# Nanobody variants against the oxoglutarate dehydrogenase inhibitor

A lysine stands out at this site on the oxoglutarate dehydrogenase inhibitor of Actinomycetes. Set on a strand near valines and an arginine, it offers a binder both a long hydrocarbon stem and a positive charge.

Target sequence: MSDNTGAPDVQVETTSVFRADLLKEMESGAGAATASGSDVTPPAGAGMLVVKRGPNAGARFLLDRPTTTAGRHPESDIFLDDVTVSRRHAEFRRQDGSFEVVDVGSLNGTYVNREPRNSEVLSSGDEVQIGKFRLVFIEGPRA

Starting nanobody: DVQLQASGGGSVQAGGSLRLSCVASQNISDFFLVGWYRQVPGSQRERVALIVNGLTFYAGSVEGRFTISRDNAKNSIYLQMNNLKPEDSAVYYCRAWDDDYYWGQGTQVTVSS

Folding the sequences together gives this model.
Amino acid sequence: MSDNTGAPDVQVETTSVFRADLLKEMESGAGAATASGSDVTPPAGAGMLVVKRGPNAGARFLLDRPTTTAGRHPESDIFLDDVTVSRRHAEFRRQDGSFEVVDVGSLNGTYVNREPRNSEVLSSGDEVQIGKFRLVFIEGPRA
Amino acid sequence: DVQLQASGGGSVQAGGSLRLSCVASQNISDFFLVGWYRQVPGSQRERVALIVNGLTFYAGSVEGRFTISRDNAKNSIYLQMNNLKPEDSAVYYCRAWDDDYYWGQGTQVTVSS
């Protein structure tokens, strides 16, 4: 009952369309396919988060800016619309080919590989949990 | 209950090639992450190449030389290793993950100079 379709659902779909366009652009930009052609490398110099569990499982978020915000606030770069996520929950920061997640005062904390962290440098395959969302980080080649 | 059988290791001269294979006991498309790790004695296992929900990662030391791939029909994950160097010598392990982590038995790769 409380999950009706209000305006937030429209905003979520708009965000999903934008992310689908980014994935299409990423596949074009990465160019080279493996022998199968089904798996692609993220863009050089960028990172990617993939939602493993939670709303929008399978969604991909590109980390190509110095700071990418994550939270329940509609203006978050990564909009995670669930009550378990603080309005301003975490930031993903890119510095010189390194990616770091930083909790920015969240209520429920930010977890990396199931350990609570104030901040953590991410390696490909690391799981970041923000509320009920479980995201996996993967980085592209160095630019 | 998930079993991973890694094979394809051996001894080669520097500049040579090897292809590692890992056969899973269940459908590999069920795993969110599959990949290859390696370990030299006295060190922690390090990431070599991963496929995470259709996105690939390579360690910087192997980029351009190694290629990870999979064949869902054969429940197999592969690592093609070209232009091998002595520092690539290690025990290579395949891994699969969805909620629990599964490791294969290691396969030794030895690259002589």

Every structure and outcome here comes from prediction, and none has been measured. Residues are numbered sequentially along each chain, without an antibody scheme. Each variant makes one edit to the parent, the best binder so far, which is replaced only when a variant improves on it.

## 1. Position 51

Is I to F at position 51 expected to keep, gain or lose binding? It is predicted to lose binding. In CDR2, I51 rests against the target's D39, whereas the variant has no reliable placement on the target. The ring may fit poorly in isoleucine's space.

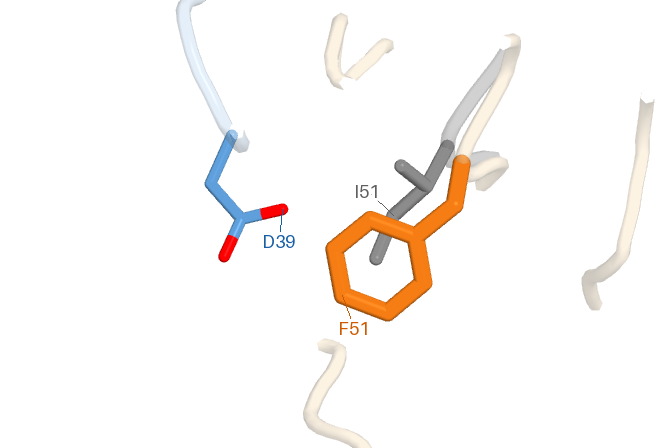
I to F at position 51, with the old side chain gray, the new one orange and the target's D39 blue. Dashes in these pictures mark polar contacts in a single prediction; some don't hold up in repeat predictions, and the text doesn't count them.

## 2. Position 53

Does N to W at position 53 lose or gain affinity relative to the parent? Predicted affinity falls. N53, in CDR2, touches the target's V50 and hydrogen-bonds through its backbone to R60. Tryptophan leaves the binding mode uncertain, perhaps because it is too large.

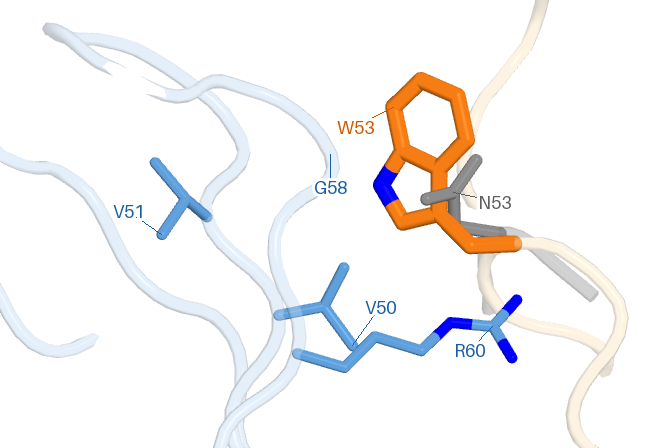
N to W at position 53, overlaid on the parent's pose, with target V50, V51, G58 and R60.

## 3. Position 57

Does F to S at position 57 favour or disfavour binding? It strongly favours predicted binding, and this variant becomes the parent. In CDR2, F57 lies against the target's S124, I138 and E139. Serine still touches I138 and adds hydrogen bonds to S124 and the E139 backbone, while the binder's R47 gains packing against S124. A small hydroxyl seems to satisfy polar groups that the ring only covers.

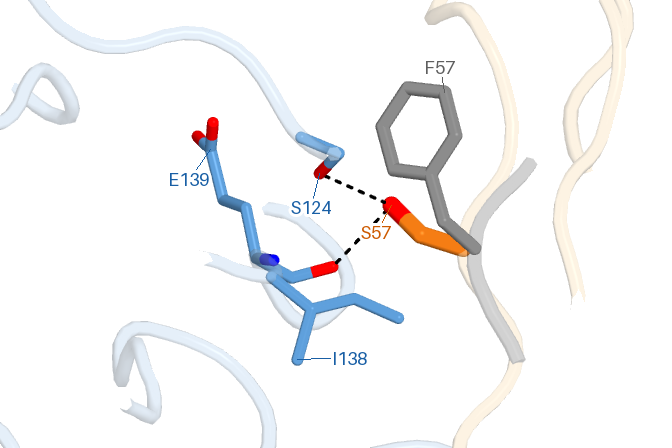
F to S at position 57, with target S124, I138 and E139.

## 4. Position 54

Should G to P at position 54 keep, gain or lose binding? A large loss is predicted. G54, in CDR2, shares a backbone hydrogen bond with the target's V40, and proline yields no dependable complex. Its ring removes the amide hydrogen and restricts the backbone, either of which could upset that pairing.

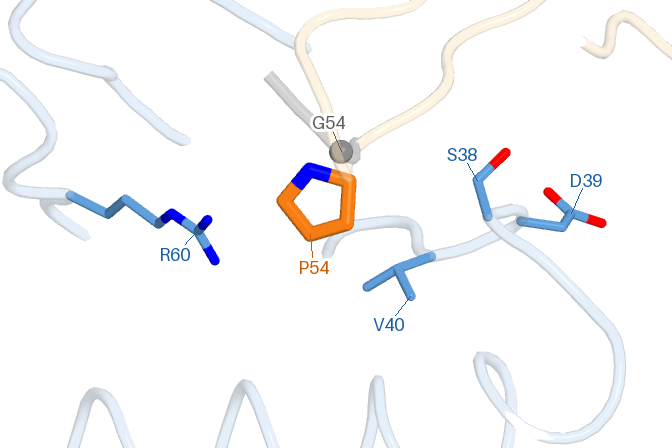
G to P at position 54, with target S38, D39, V40 and R60.

## 5. Position 53

Does affinity rise or fall with N to L at position 53? Computed affinity falls sharply. Asparagine's contacts with the target's V50 and R60 give way to an uncertain pose. Since leucine is close to asparagine in size, polarity or backbone preference may matter here beyond bulk.

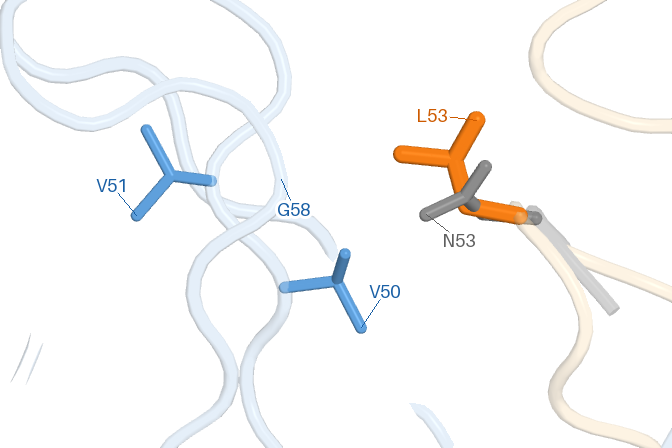
N to L at position 53, with target V50, V51 and G58.

## 6. Position 99

Is D to F at position 99 favourable for binding? It is predicted to be very unfavourable. D99, in CDR3, forms salt bridges with the target's K52 and R53. Phenylalanine has no charge to offer this basic patch, which may explain why the variant finds no convincing fit.

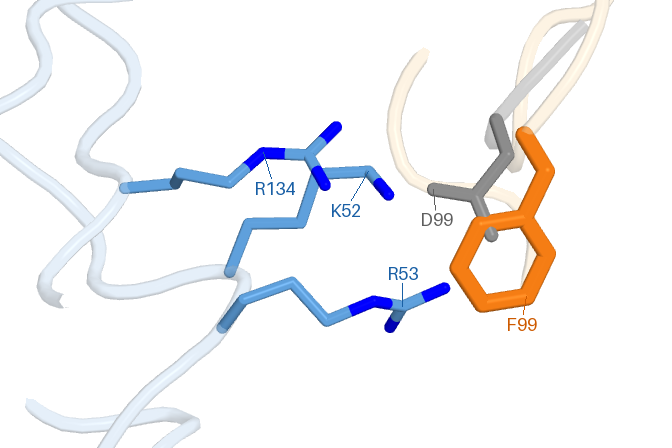
D to F at position 99, overlaid on the parent's pose, with target K52, R53 and R134.

## 7. Position 55

Is L to M at position 55 likely to keep, gain or lose binding? The prediction is a heavy loss. L55, in CDR2, nestles among the target's M48, R60 and I138. Methionine is also hydrophobic, yet gives no trustworthy pose, suggesting that leucine's branched shape matters.

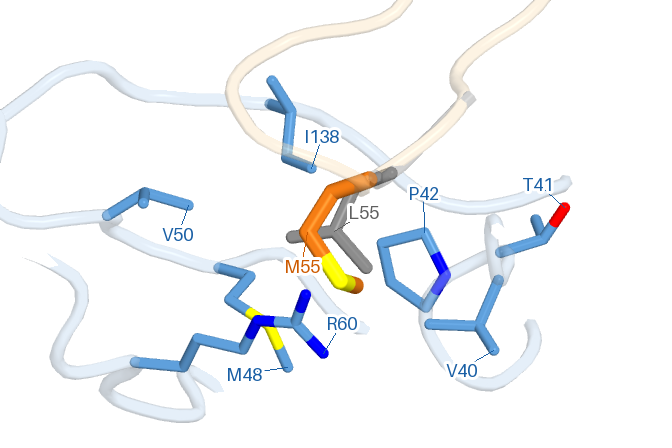
L to M at position 55, with target residues including M48, R60 and I138.

## 8. Position 51

Does I to M at position 51 raise or lower affinity? It lowers predicted affinity greatly. Isoleucine touches the target's D39, but with methionine the binder cannot be placed reliably. A flexible, unbranched chain may support CDR2 less well.

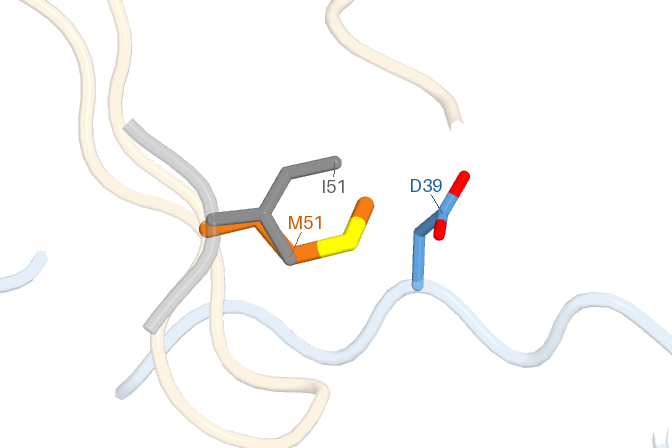
I to M at position 51, with target D39.

## 9. Position 56

Does T to H at position 56 help or hinder binding? It severely hinders modelled binding. T56, in CDR2, touches the target's D39, pairs with the V40 backbone and hydrogen-bonds to T41. Histidine leaves the complex unresolved, possibly because its ring sits badly against this target loop.

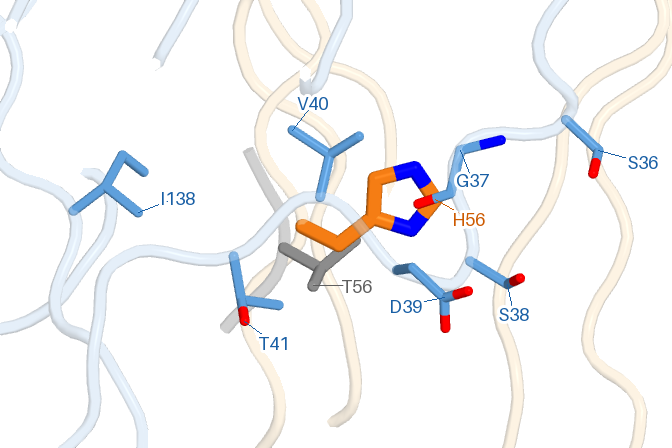
T to H at position 56, with target residues including D39, V40 and T41.

## 10. Position 56

Is binding kept, gained or lost with T to I at position 56? A gain is predicted, and the edit is carried forward. Isoleucine gives up the hydrogen bond to the target's T41, keeps the D39 contact and V40 backbone pairing, and adds packing against V40. Branched at the beta carbon like threonine, it probably preserves the backbone shape while burying more nonpolar surface.

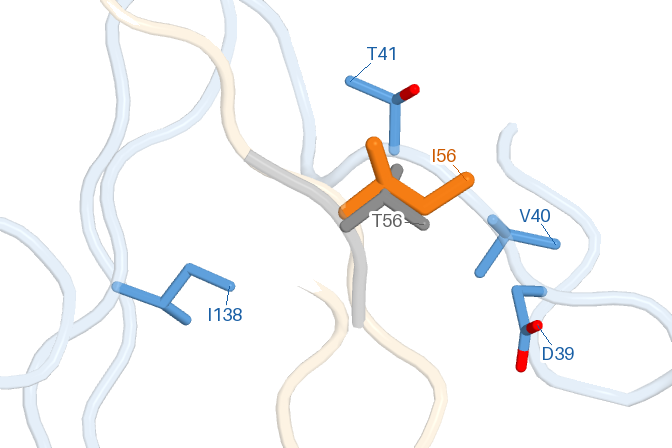
T to I at position 56, with target D39, V40, T41 and I138.

## 11. Position 51

Does I to K at position 51 lose or gain affinity? It is expected to lose a great deal. Lysine could in principle pair with the target's D39, which isoleucine touches, but no credible pose emerges. As with phenylalanine and methionine, the missing feature may be isoleucine's compact shape.

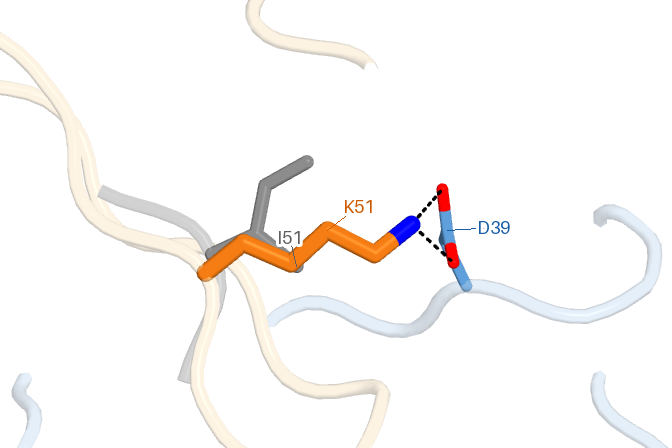
I to K at position 51, with target D39.

## 12. Position 54

Does G to F at position 54 favour or disfavour binding? It strongly disfavours predicted binding. Phenylalanine keeps the backbone bond to the target's V40 and adds contact with D39, while the binder's D98 loses a salt bridge to the target's K52. These changes hardly explain so large a drop. Given the proline result, the loop may need a conformation that glycine adopts most easily.

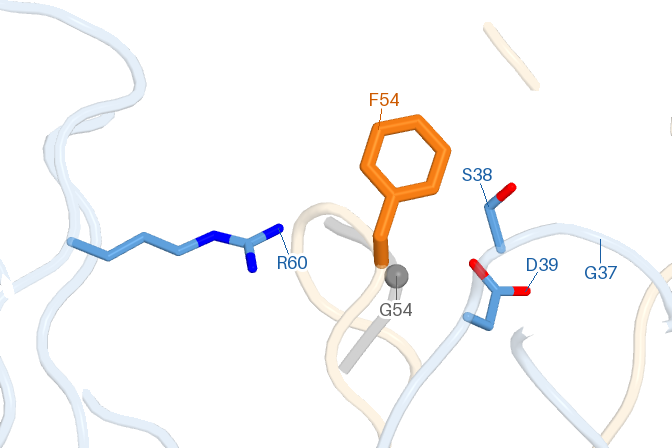
G to F at position 54, with target G37, S38, D39 and R60.

## 13. Position 56

Would I to W at position 56 keep, gain or lose binding? A steep loss is expected. Isoleucine fits against the target's D39 and V40, whereas tryptophan gives no settled arrangement. As with histidine, a ring may crowd the paired backbones.

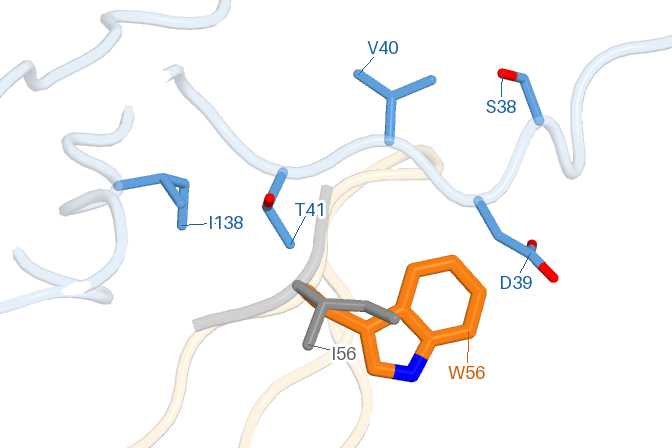
I to W at position 56, with target S38, D39, V40, T41 and I138.

## 14. Position 56

Which way does affinity move with I to P at position 56? Predicted affinity drops far below the parent's, and the pose is uncertain. Proline lacks an amide hydrogen and probably cannot maintain isoleucine's backbone pairing with the target's V40.

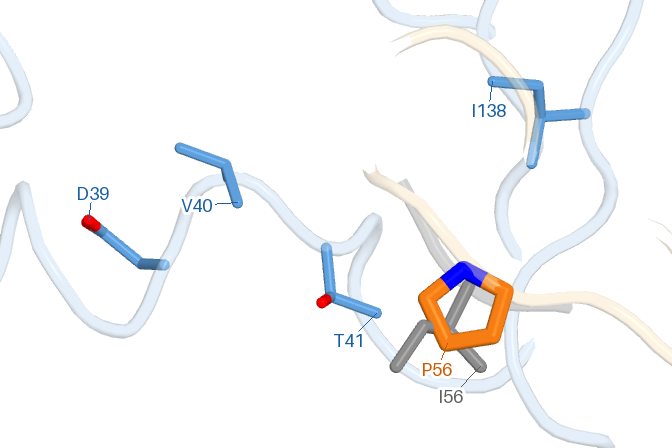
I to P at position 56, with target D39, V40, T41 and I138.

## 15. Position 97

Does W to E at position 97 work for or against binding? It favours computed binding, and this variant becomes the parent. In CDR3, W97 lies against the target's K52, E127 and V136. Glutamate trades that packing for a salt bridge with K52, while the binder's D98 and D99 lose theirs to the same lysine. Position 97 may be the better place from which to meet that charge.

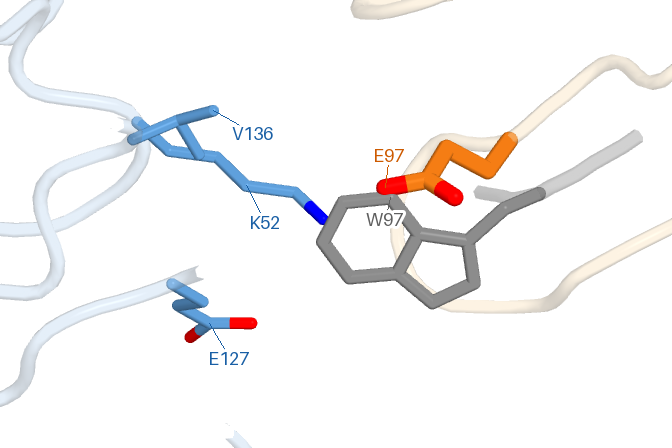
W to E at position 97, with target K52, E127 and V136.

## 16. Position 32

Is F to Q at position 32 expected to keep, gain or lose binding? A large loss is predicted. F32, in CDR1, covers the target's V50, V51, K52 and V136. Glutamine touches K52 and hydrogen-bonds to its backbone but leaves the valines, and the new bond apparently cannot repay the lost hydrophobic contact.

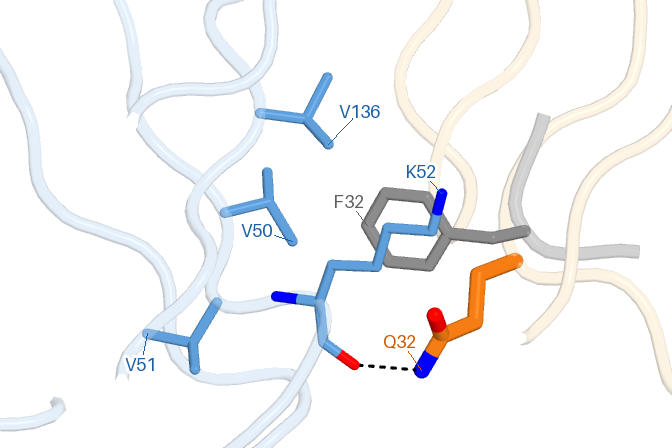
F to Q at position 32, with target V50, V51, K52 and V136.

## 17. Position 55

Does L to E at position 55 lose or gain affinity against the parent? It loses predicted affinity. Glutamate retains contact with the target's M48, R60 and I138 and adds a salt bridge to R60, but the binder shifts on the target. Placing a charge among nonpolar neighbours may cost more than the bridge returns.

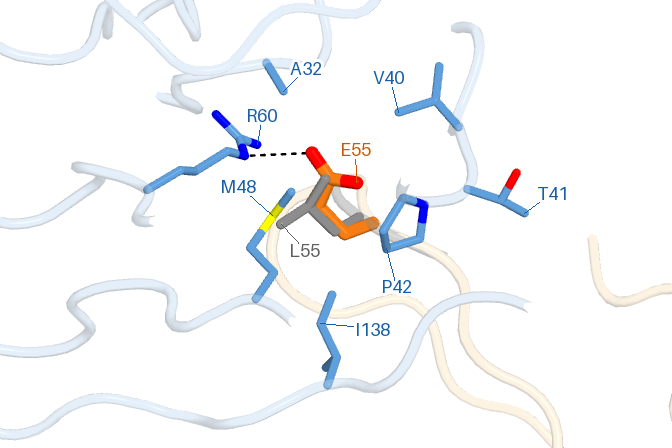
L to E at position 55, with target residues including M48, R60 and I138.

## 18. Position 101

Does Y to F at position 101 favour or disfavour binding? Predicted binding is about the same, so the parent stays. Neither residue at this CDR3 position makes lasting contact with the target, which probably explains why the hydroxyl matters little.

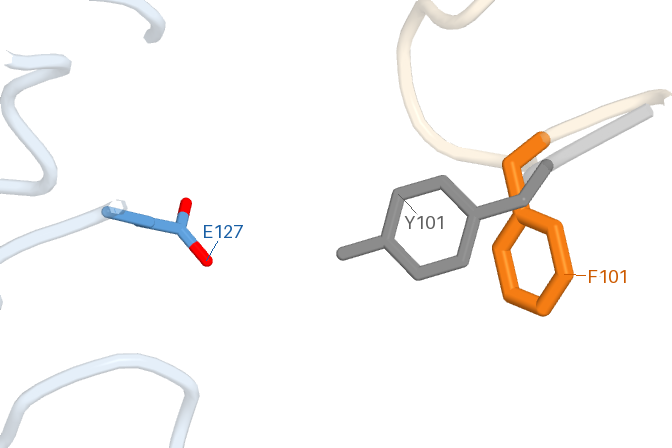
Y to F at position 101, with target E127.

## What does this target want from a binder?

The best design carries F to S at position 57, T to I at position 56 and W to E at position 97. Its interface is confidently modelled, and its predicted binding is far better than that of the starting nanobody.

Final sequence: DVQLQASGGGSVQAGGSLRLSCVASQNISDFFLVGWYRQVPGSQRERVALIVNGLISYAGSVEGRFTISRDNAKNSIYLQMNNLKPEDSAVYYCRAEDDDYYWGQGTQVTVSS

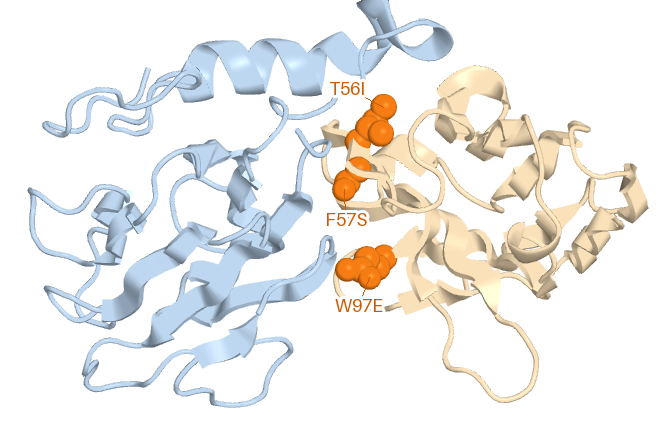
The final complex, with the target pale blue, the binder pale orange and side chains that differ from the start as orange spheres.

The predictions favour a closely fitted CDR2. Along the target's D39 to T41 loop, they prefer isoleucine at binder positions 51 and 56 and glycine at 54, with the backbones of 54 and 56 bonded to the target's V40. They also favour asparagine at 53, leucine at 55 against the target's M48, R60 and I138, and a small hydrogen-bonding serine at 57.

Around the target's K52, they favour the binder's aromatic F32 over the valines and acidic side chains in CDR3, where E97 pairs with the target's K52 and D99 with its R53 and R134. The framework's R47 and R70 add salt bridges to the target's D126 and D39, though no variant tests them.

The predictions argue against proline where the backbones pair, bulky rings at the CDR2 positions where they are tried, and charge at 51 or 55, even with an opposite charge nearby. Methionine also fares poorly at those two positions, so shape appears to count alongside hydrophobicity.